The chemical problem at this site, on an Ig-like domain-containing protein from Sauria, is to cover greasy side chains while satisfying the polar groups beside them. The target exposes V38, I104 and F106 close to histidines, glutamates and backbone hydrogen-bonding groups.

Target sequence: MGACRAGVVEVQRSVTAVLGQDVVLPCRYRAQEQEHVVQVTWLKRGPAGSSAEVAVLNREHGEHVQEPYAGRVMRREGGPLEDGAIVLRNAVQGDEGDYECHLITFPMGSFEGRLTLKVLGECRGRG

Starting binder, 76 residues: EETLILDKRRLKPKRRVGEVYVWFDGNDLIIEEKGRRIIFPLTEDISNEEIAQYIKRVLRSKYGIKNVKVEVISEQ

Computed backbone of the complex, before any changes:
């Protein structure tokens, strides 16, 4: 046991979206006393271990969404970043894949949650 | 083993370990790798030693950098 205790990241391992609809990508940090989340970085894994940044949520500097996701990603709720869930709007087939939320906490450092997003096949007219 | 000395008295005195840069910008501690920033607002009475330990923890936990000593100095 080290000198400090860290909180716990809570994520669903699998999330399903319907093509054309919004989906929540959950990421929550159950902070211990004296911990707080300063920044959440959402990444999508790419080929050969690469990663693409989706969005950065910062306690003081707001949300910054990367170009492929501009206008489609937002925080699910305001308030403390311990709830770092995002909404991905208008899901497309290319959104399918593995995502990571990287929680930057004080004082304990960085922790990661991982989930897989499945996108159900297209059915035109599904609202 | 590398020692990273960060001086709050200097505007944007970036320091580098591996491919990671660390510096202060106003009341923000900034840690950046390849254009991706962690911006940590220093809004509490956080001691220089606590900031140094925090930087070390982030370097280890996020970037896998384990062989670094960190020291923070400030104006007084």
């Amino acid at each position: 046991m080290g000198a400090c205790r860290a909180g716990v990241v809570e994520v669903q391992r699998s999330v399903t979206a319907v093509l054309g609809q919004d989906v929540v990508l959950p990421c929550r940090y159950r902070a211990q006393e004296q911990e707080h989340v300063v920044q959440v970085t959402w990444l999508k894994r790419g080929p050969a271990g690469s990663s693409a940044e989706v969005a950065v949520l910062n306690r003081e500097h707001g949300e910054h969404v990367q170009e492929p996701y501009a206008g489609r990603v937002m925080r699910r709720e305001g308030g403390p970043l311990e709830d770092g869930a995002i909404v991905l709007r208008n899901a497309v087939q290319g959104d399918e894949g593995d995502y990571e939320c990287h929680l930057i906490t004080f004082p304990m450092g960085s922790f990661e949650g991982r989930l897989t997003l499945k996108v159900l096949g297209e059915c035109r007219g599904r609202g | 083993e590398e020692t990273l000395i960060l001086d709050k008295r200097r505007l944007k005195p970036k320091r580098r370990v591996g491919e990671v840069y660390v510096w202060f910008d106003g009341n923000d501690l900034i840690i950046e790798e390849k254009g991706r920033r962690i911006i940590f607002p220093l809004t509490e009475d956080i001691s220089n030693e606590e900031i140094a330990q925090y930087i070390k923890r982030v370097l280890r936990s996020k970037y896998g950098i384990k062989n670094v000593k960190v020291e923070v100095i400030s104006e007084q």

Hmm

The binder engages the site mainly through its fifth strand and first helix. Every structure and binding effect here is predicted by computation, and none is measured. Each mutant is made from, and compared with, the incumbent, the best design so far.

## Mutant 1

How does P41W affect recognition of the target?

Prediction: Recognition suffers. The binder's P41, on the fifth strand, rests against target E60. Tryptophan yields no reliable pose, perhaps because its indole is too bulky here.

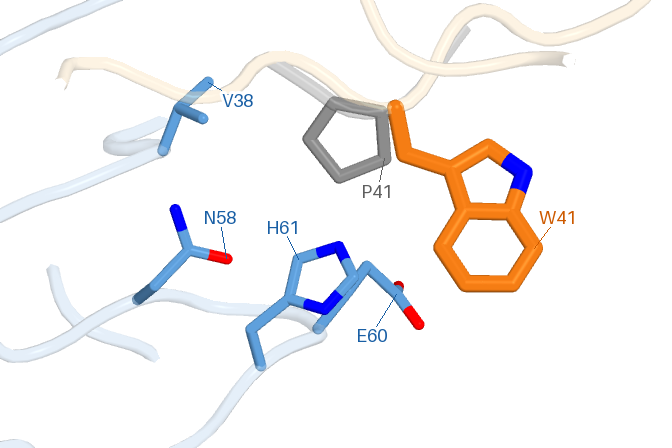
P41W, overlaid on the incumbent's pose near E60 and H61, with the old side chain gray, the new orange and target residues blue. Each close-up shows one of several predicted models, with close polar atoms joined by dashes; the text follows the consensus of the predictions, so the two can differ.

## Mutant 2

Does P41K raise binding?

Prediction: It doesn't; it lowers it sharply. Lysine could in principle pair with target E60, but no dependable pose emerges. A nearby opposite charge does not guarantee a fit.

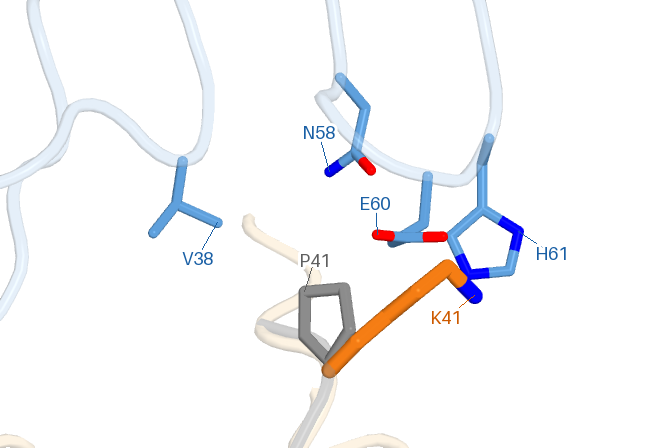
P41K, overlaid on the incumbent's pose near target E60 and H61.

## Mutant 3

In the model, does D28G tighten or loosen the complex?

Prediction: It loosens it. The binder's D28, on the fourth strand, hydrogen-bonds to target H61. Glycine cannot supply that side-chain bond and may destabilise the strand; the pose becomes uncertain.

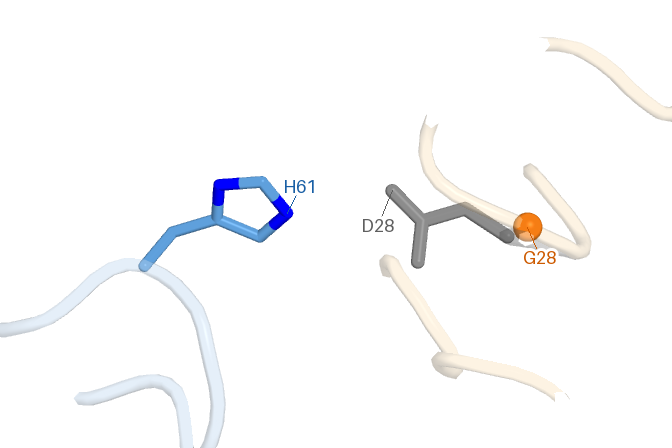
D28G beside target H61.

## Mutant 4

Would you expect F40Y+I46V+V58Y to loosen the binder's hold?

Prediction: Yes, it loosens. In the incumbent, F40 covers target V38 and F106, loop residue I46 meets F106, and helix residue V58 grazes G109. The mutant has no trustworthy pose, and no single replacement can be blamed.

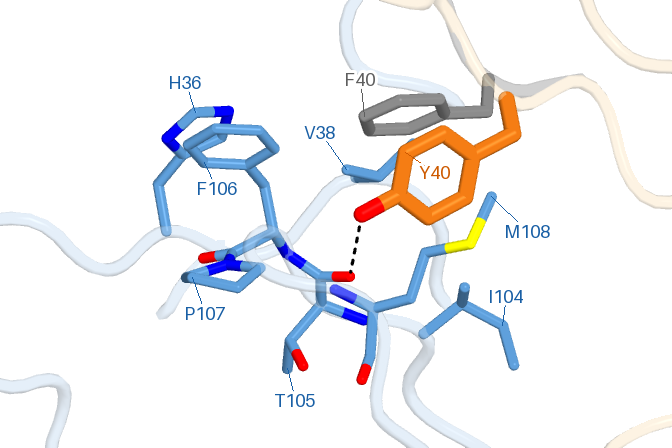
F40Y near target V38 and F106.

## Mutant 5

What does Y54F do to recognition?

Prediction: Recognition improves greatly, giving a new incumbent. The binder's helix residue Y54 lies against target T105, F106 and P107, hydrogen-bonding to the T105 backbone. Phenylalanine gives up that bond and packs against I104, F106 and P107, while binder K62 leaves I104. Shedding the hydroxyl probably lets the ring settle better into this greasy patch.

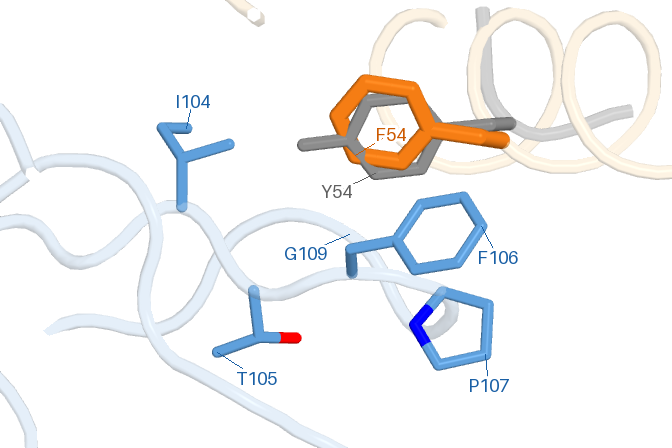
Y54F among target I104, T105, F106 and P107.

## Mutant 6

Can you say whether F54L raises binding?

Prediction: It lowers it steeply. Leucine keeps target F106 and P107 but loses I104, which binder F40 now touches. Hydrophobicity alone seems insufficient without the ring's reach and flat face.

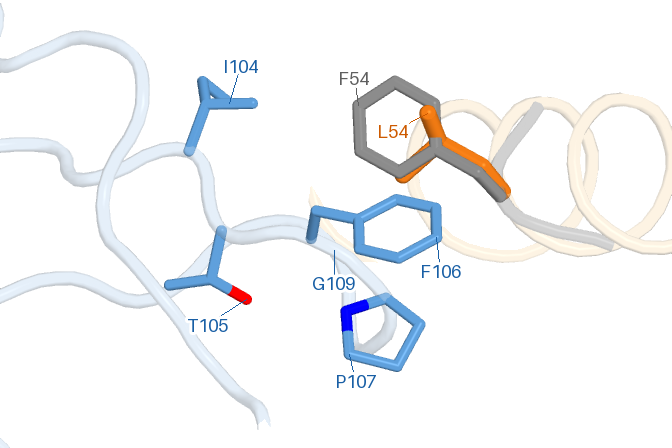
F54L near target I104, F106 and P107.

## Mutant 7

Does K62A tighten or loosen the modelled complex?

Prediction: Neither, so the incumbent stays. The binder's helix residue K62 hydrogen-bonds to target H102 and leans on S110; alanine only brushes S110. Binder R36 also trades a salt bridge with E53 for packing against L43 and S51. The lysine's bond appears dispensable.

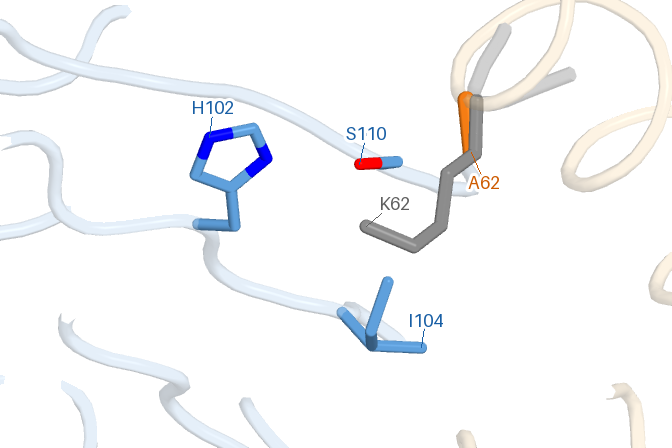
K62A near target H102 and S110.

## Mutant 8

Should I38F+I39M+R57A loosen the binder's hold?

Prediction: Yes, severely. On the strand, F38 adds target V38 and Q39 to its I104 contact, but M39 loses the backbone hydrogen bonds to Q39 and N58. On the helix, A57 loses the bond to P107's backbone. Binder D28, R36 and R37 also lose hydrogen bonds, suggesting a displaced strand, though the responsible replacement is unclear.

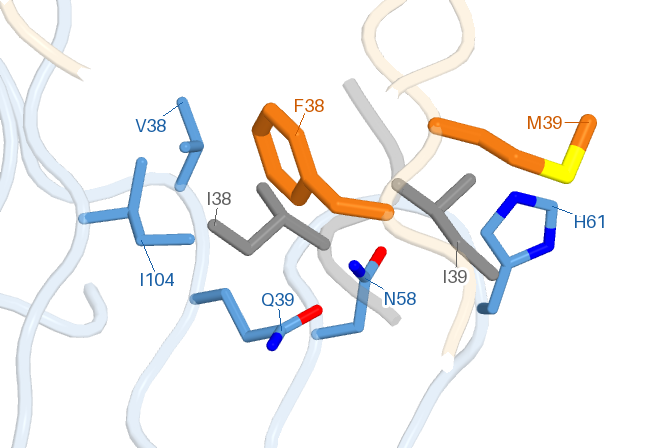
I38F and I39M near target V38, Q39, N58, H61 and I104.

## Mutant 9

How well does V58Y recognise the target?

Prediction: Recognition suffers badly. The binder's V58 only skims target I104 and G109, yet tyrosine leaves the pose unresolved. Light contact need not mean spare room: the ring may crowd the interface or the binder's own core.

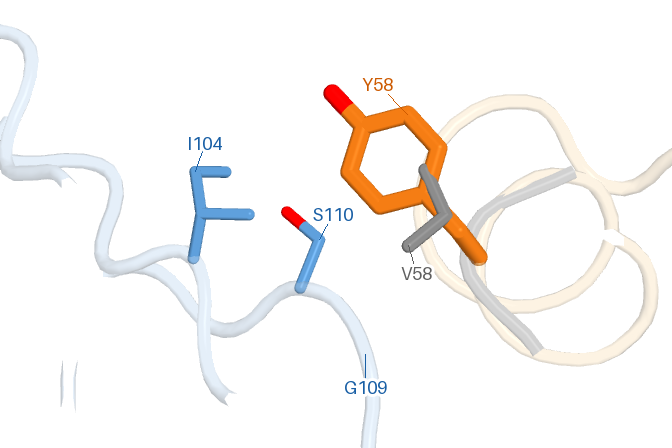
V58Y near target I104 and G109.

## Mutant 10

Is binding raised by P41A?

Prediction: It is, and this mutant becomes the incumbent. Alanine meets target E60 just as proline does, so contacts do not explain the gain. It may relax the strand while avoiding the bulk of tryptophan or lysine.

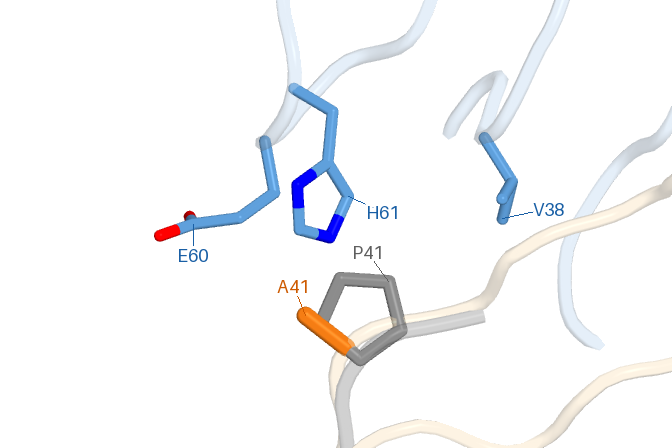
P41A beside target E60.

## Mutant 11

Is the modelled complex tighter or looser with R36K?

Prediction: Neither; the incumbent stands. The binder's strand residue R36 hydrogen-bonds to the backbone of target S51 and forms a salt bridge with E53. Lysine only packs against E53, suggesting that neither polar link is essential.

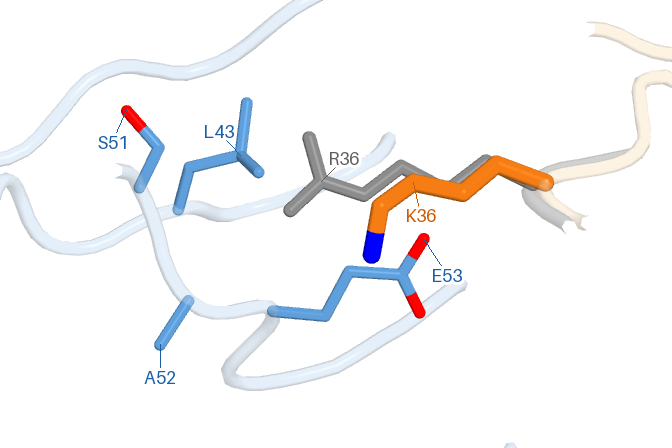
R36K near target S51 and E53.

## Mutant 12

Would you expect F40W+E50I+K62H to weaken the hold?

Prediction: Yes, it weakens. W40 retains target V38 and F106, and helix residue I50 presses on F106, which glutamate hardly reaches. H62 contacts H102 and I104, its hydrogen bond moving from H102 to S110. Binder T43 gains E60, while R36 loses its salt bridge. The added packing brings no net benefit, and the cause is not isolated.

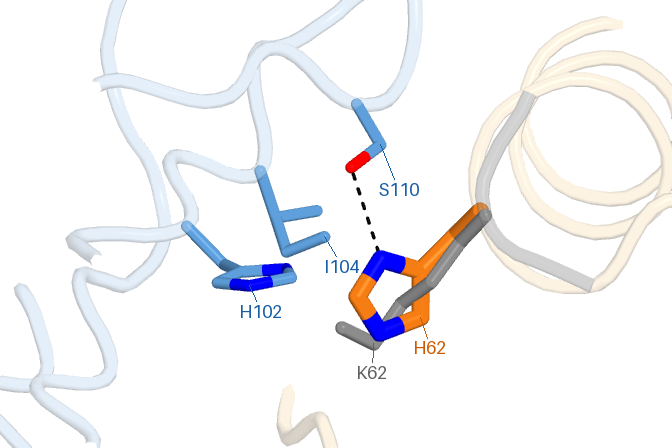
K62H among target H102, I104 and S110.

## Mutant 13

What is the effect of R36Y on recognition?

Prediction: Recognition deteriorates sharply, and the binder cannot be placed with confidence. Since lysine is tolerated, the surface around target S51 and E53 may prefer a flexible, positive chain to a rigid, neutral ring.

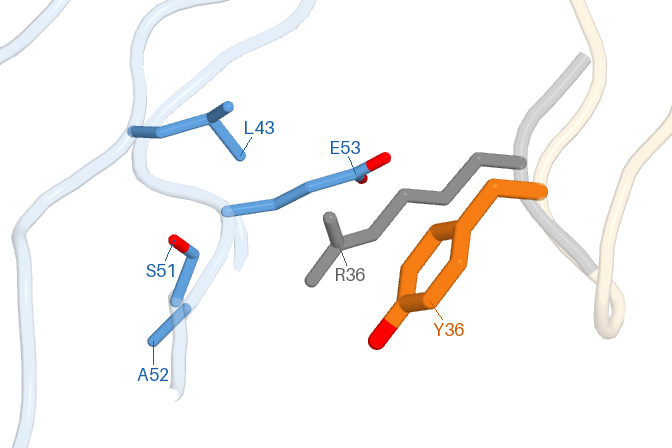
R36Y, overlaid on the incumbent's pose near target S51 and E53.

## Mutant 14

Does I38M increase binding?

Prediction: No, binding falls a long way. The binder's I38 sits against target I104, and methionine gives no credible pose. Isoleucine's branched shape may both brace the strand and fit this neighbour.

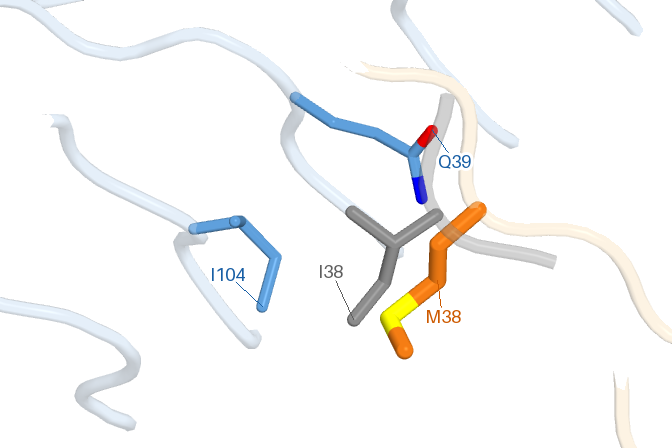
I38M near target Q39 and I104.

## Mutant 15

In the model, which way does K62R move the complex?

Prediction: It is essentially unchanged, as is the incumbent. Arginine lies against target H102 and S110 without lysine's hydrogen bond, and binder R36 lets go of E53. As with alanine, losing the H102 bond seems to cost little.

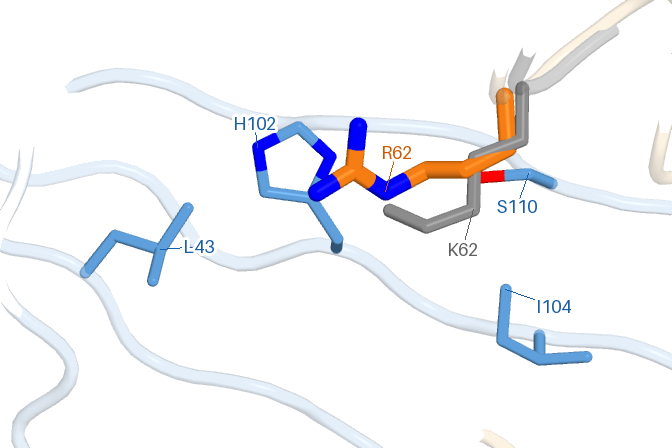
K62R near target H102 and S110.

## Mutant 16

Would E1Q+R57N+S61T loosen the binder's hold?

Prediction: No, it tightens it, and the new incumbent carries all three. Position 1 makes no lasting target contact either way. On the helix, N57 keeps arginine's hydrogen bond to the P107 backbone and its packing on M108; T61 keeps serine's backbone bond and packing at S110. Less flexible side chains may make these bonds more cheaply, but the contacts show no cause, and credit cannot be divided.

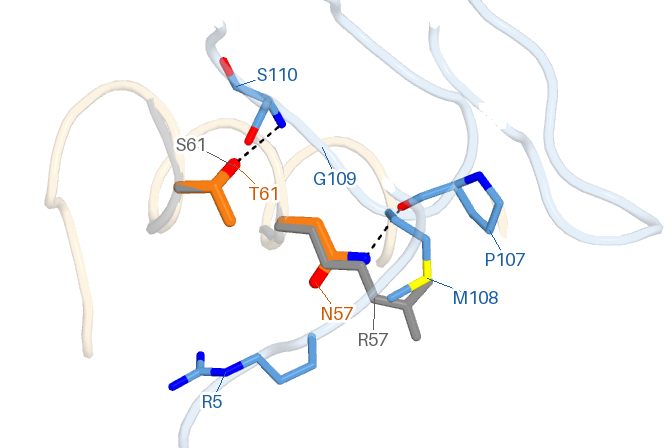
R57N and S61T along target P107, M108, G109 and S110.

## Mutant 17

How does recognition respond to E50K+R60K+K62I?

Prediction: It suffers greatly. All three lie on the binder's helix. K50 packs against target F106, position 60 stays without steady contact, and I62 retains S110 but exchanges the H102 bond for packing on I104. That bond seems expendable in other mutants, so charge reversal at 50 or branching at 62 may matter more; neither is tested alone.

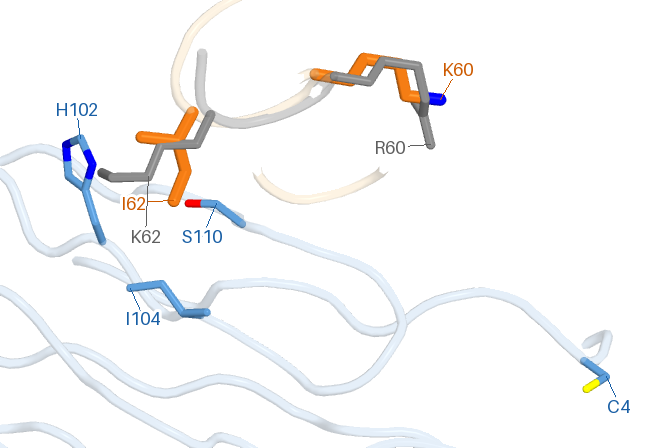
R60K and K62I, with target H102, I104 and S110.

## Mutant 18

Does I39M raise binding?

Prediction: It doesn't; binding is flat, and the incumbent stays. Methionine preserves the backbone hydrogen bonds to target Q39 and N58 and the packing on H61. This hints that I39M alone does not account for mutant 8, although the background differs.

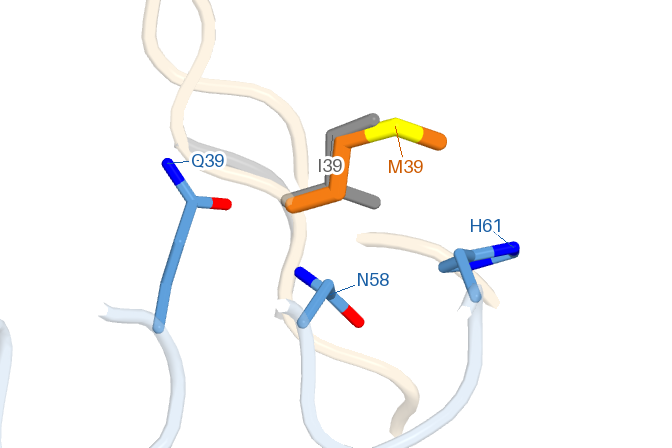
I39M near target Q39, N58 and H61.

## What the site asks for

The best design is mutant 16, carrying E1Q+P41A+Y54F+R57N+S61T. It has a confidently modelled interface and is predicted to bind far better than the start.

Final sequence: QETLILDKRRLKPKRRVGEVYVWFDGNDLIIEEKGRRIIFALTEDISNEEIAQFIKNVLRTKYGIKNVKVEVISEQ

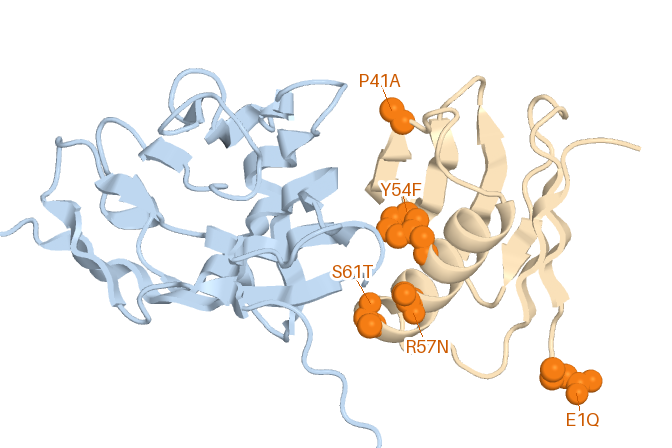
The final complex, with the target pale blue, the binder pale orange and side chains differing from the start as orange spheres.

The predictions favor a closely fitted hydrophobic centre over target V38, I104 and F106. Binder position 54 prefers phenylalanine to tyrosine or leucine, and 38 prefers isoleucine to methionine. F40 and I46 complete the patch, though neither is varied alone.

Around it, the favored design keeps backbone hydrogen bonds from binder 37 and 39 to target Q39 and N58, aspartate at 28 for H61, and alanine at 41 beside E60. Compact polar residues, N57 and T61, meet the backbone of P107 and S110. Position 36 accepts arginine or lysine, 39 isoleucine or methionine, and 62 lysine, arginine or alanine.

The predictions argue against tyrosine at 36 or 58, long or bulky side chains at 41, and glycine at 28. They also caution against adding contacts for their own sake, since fit appears to matter more.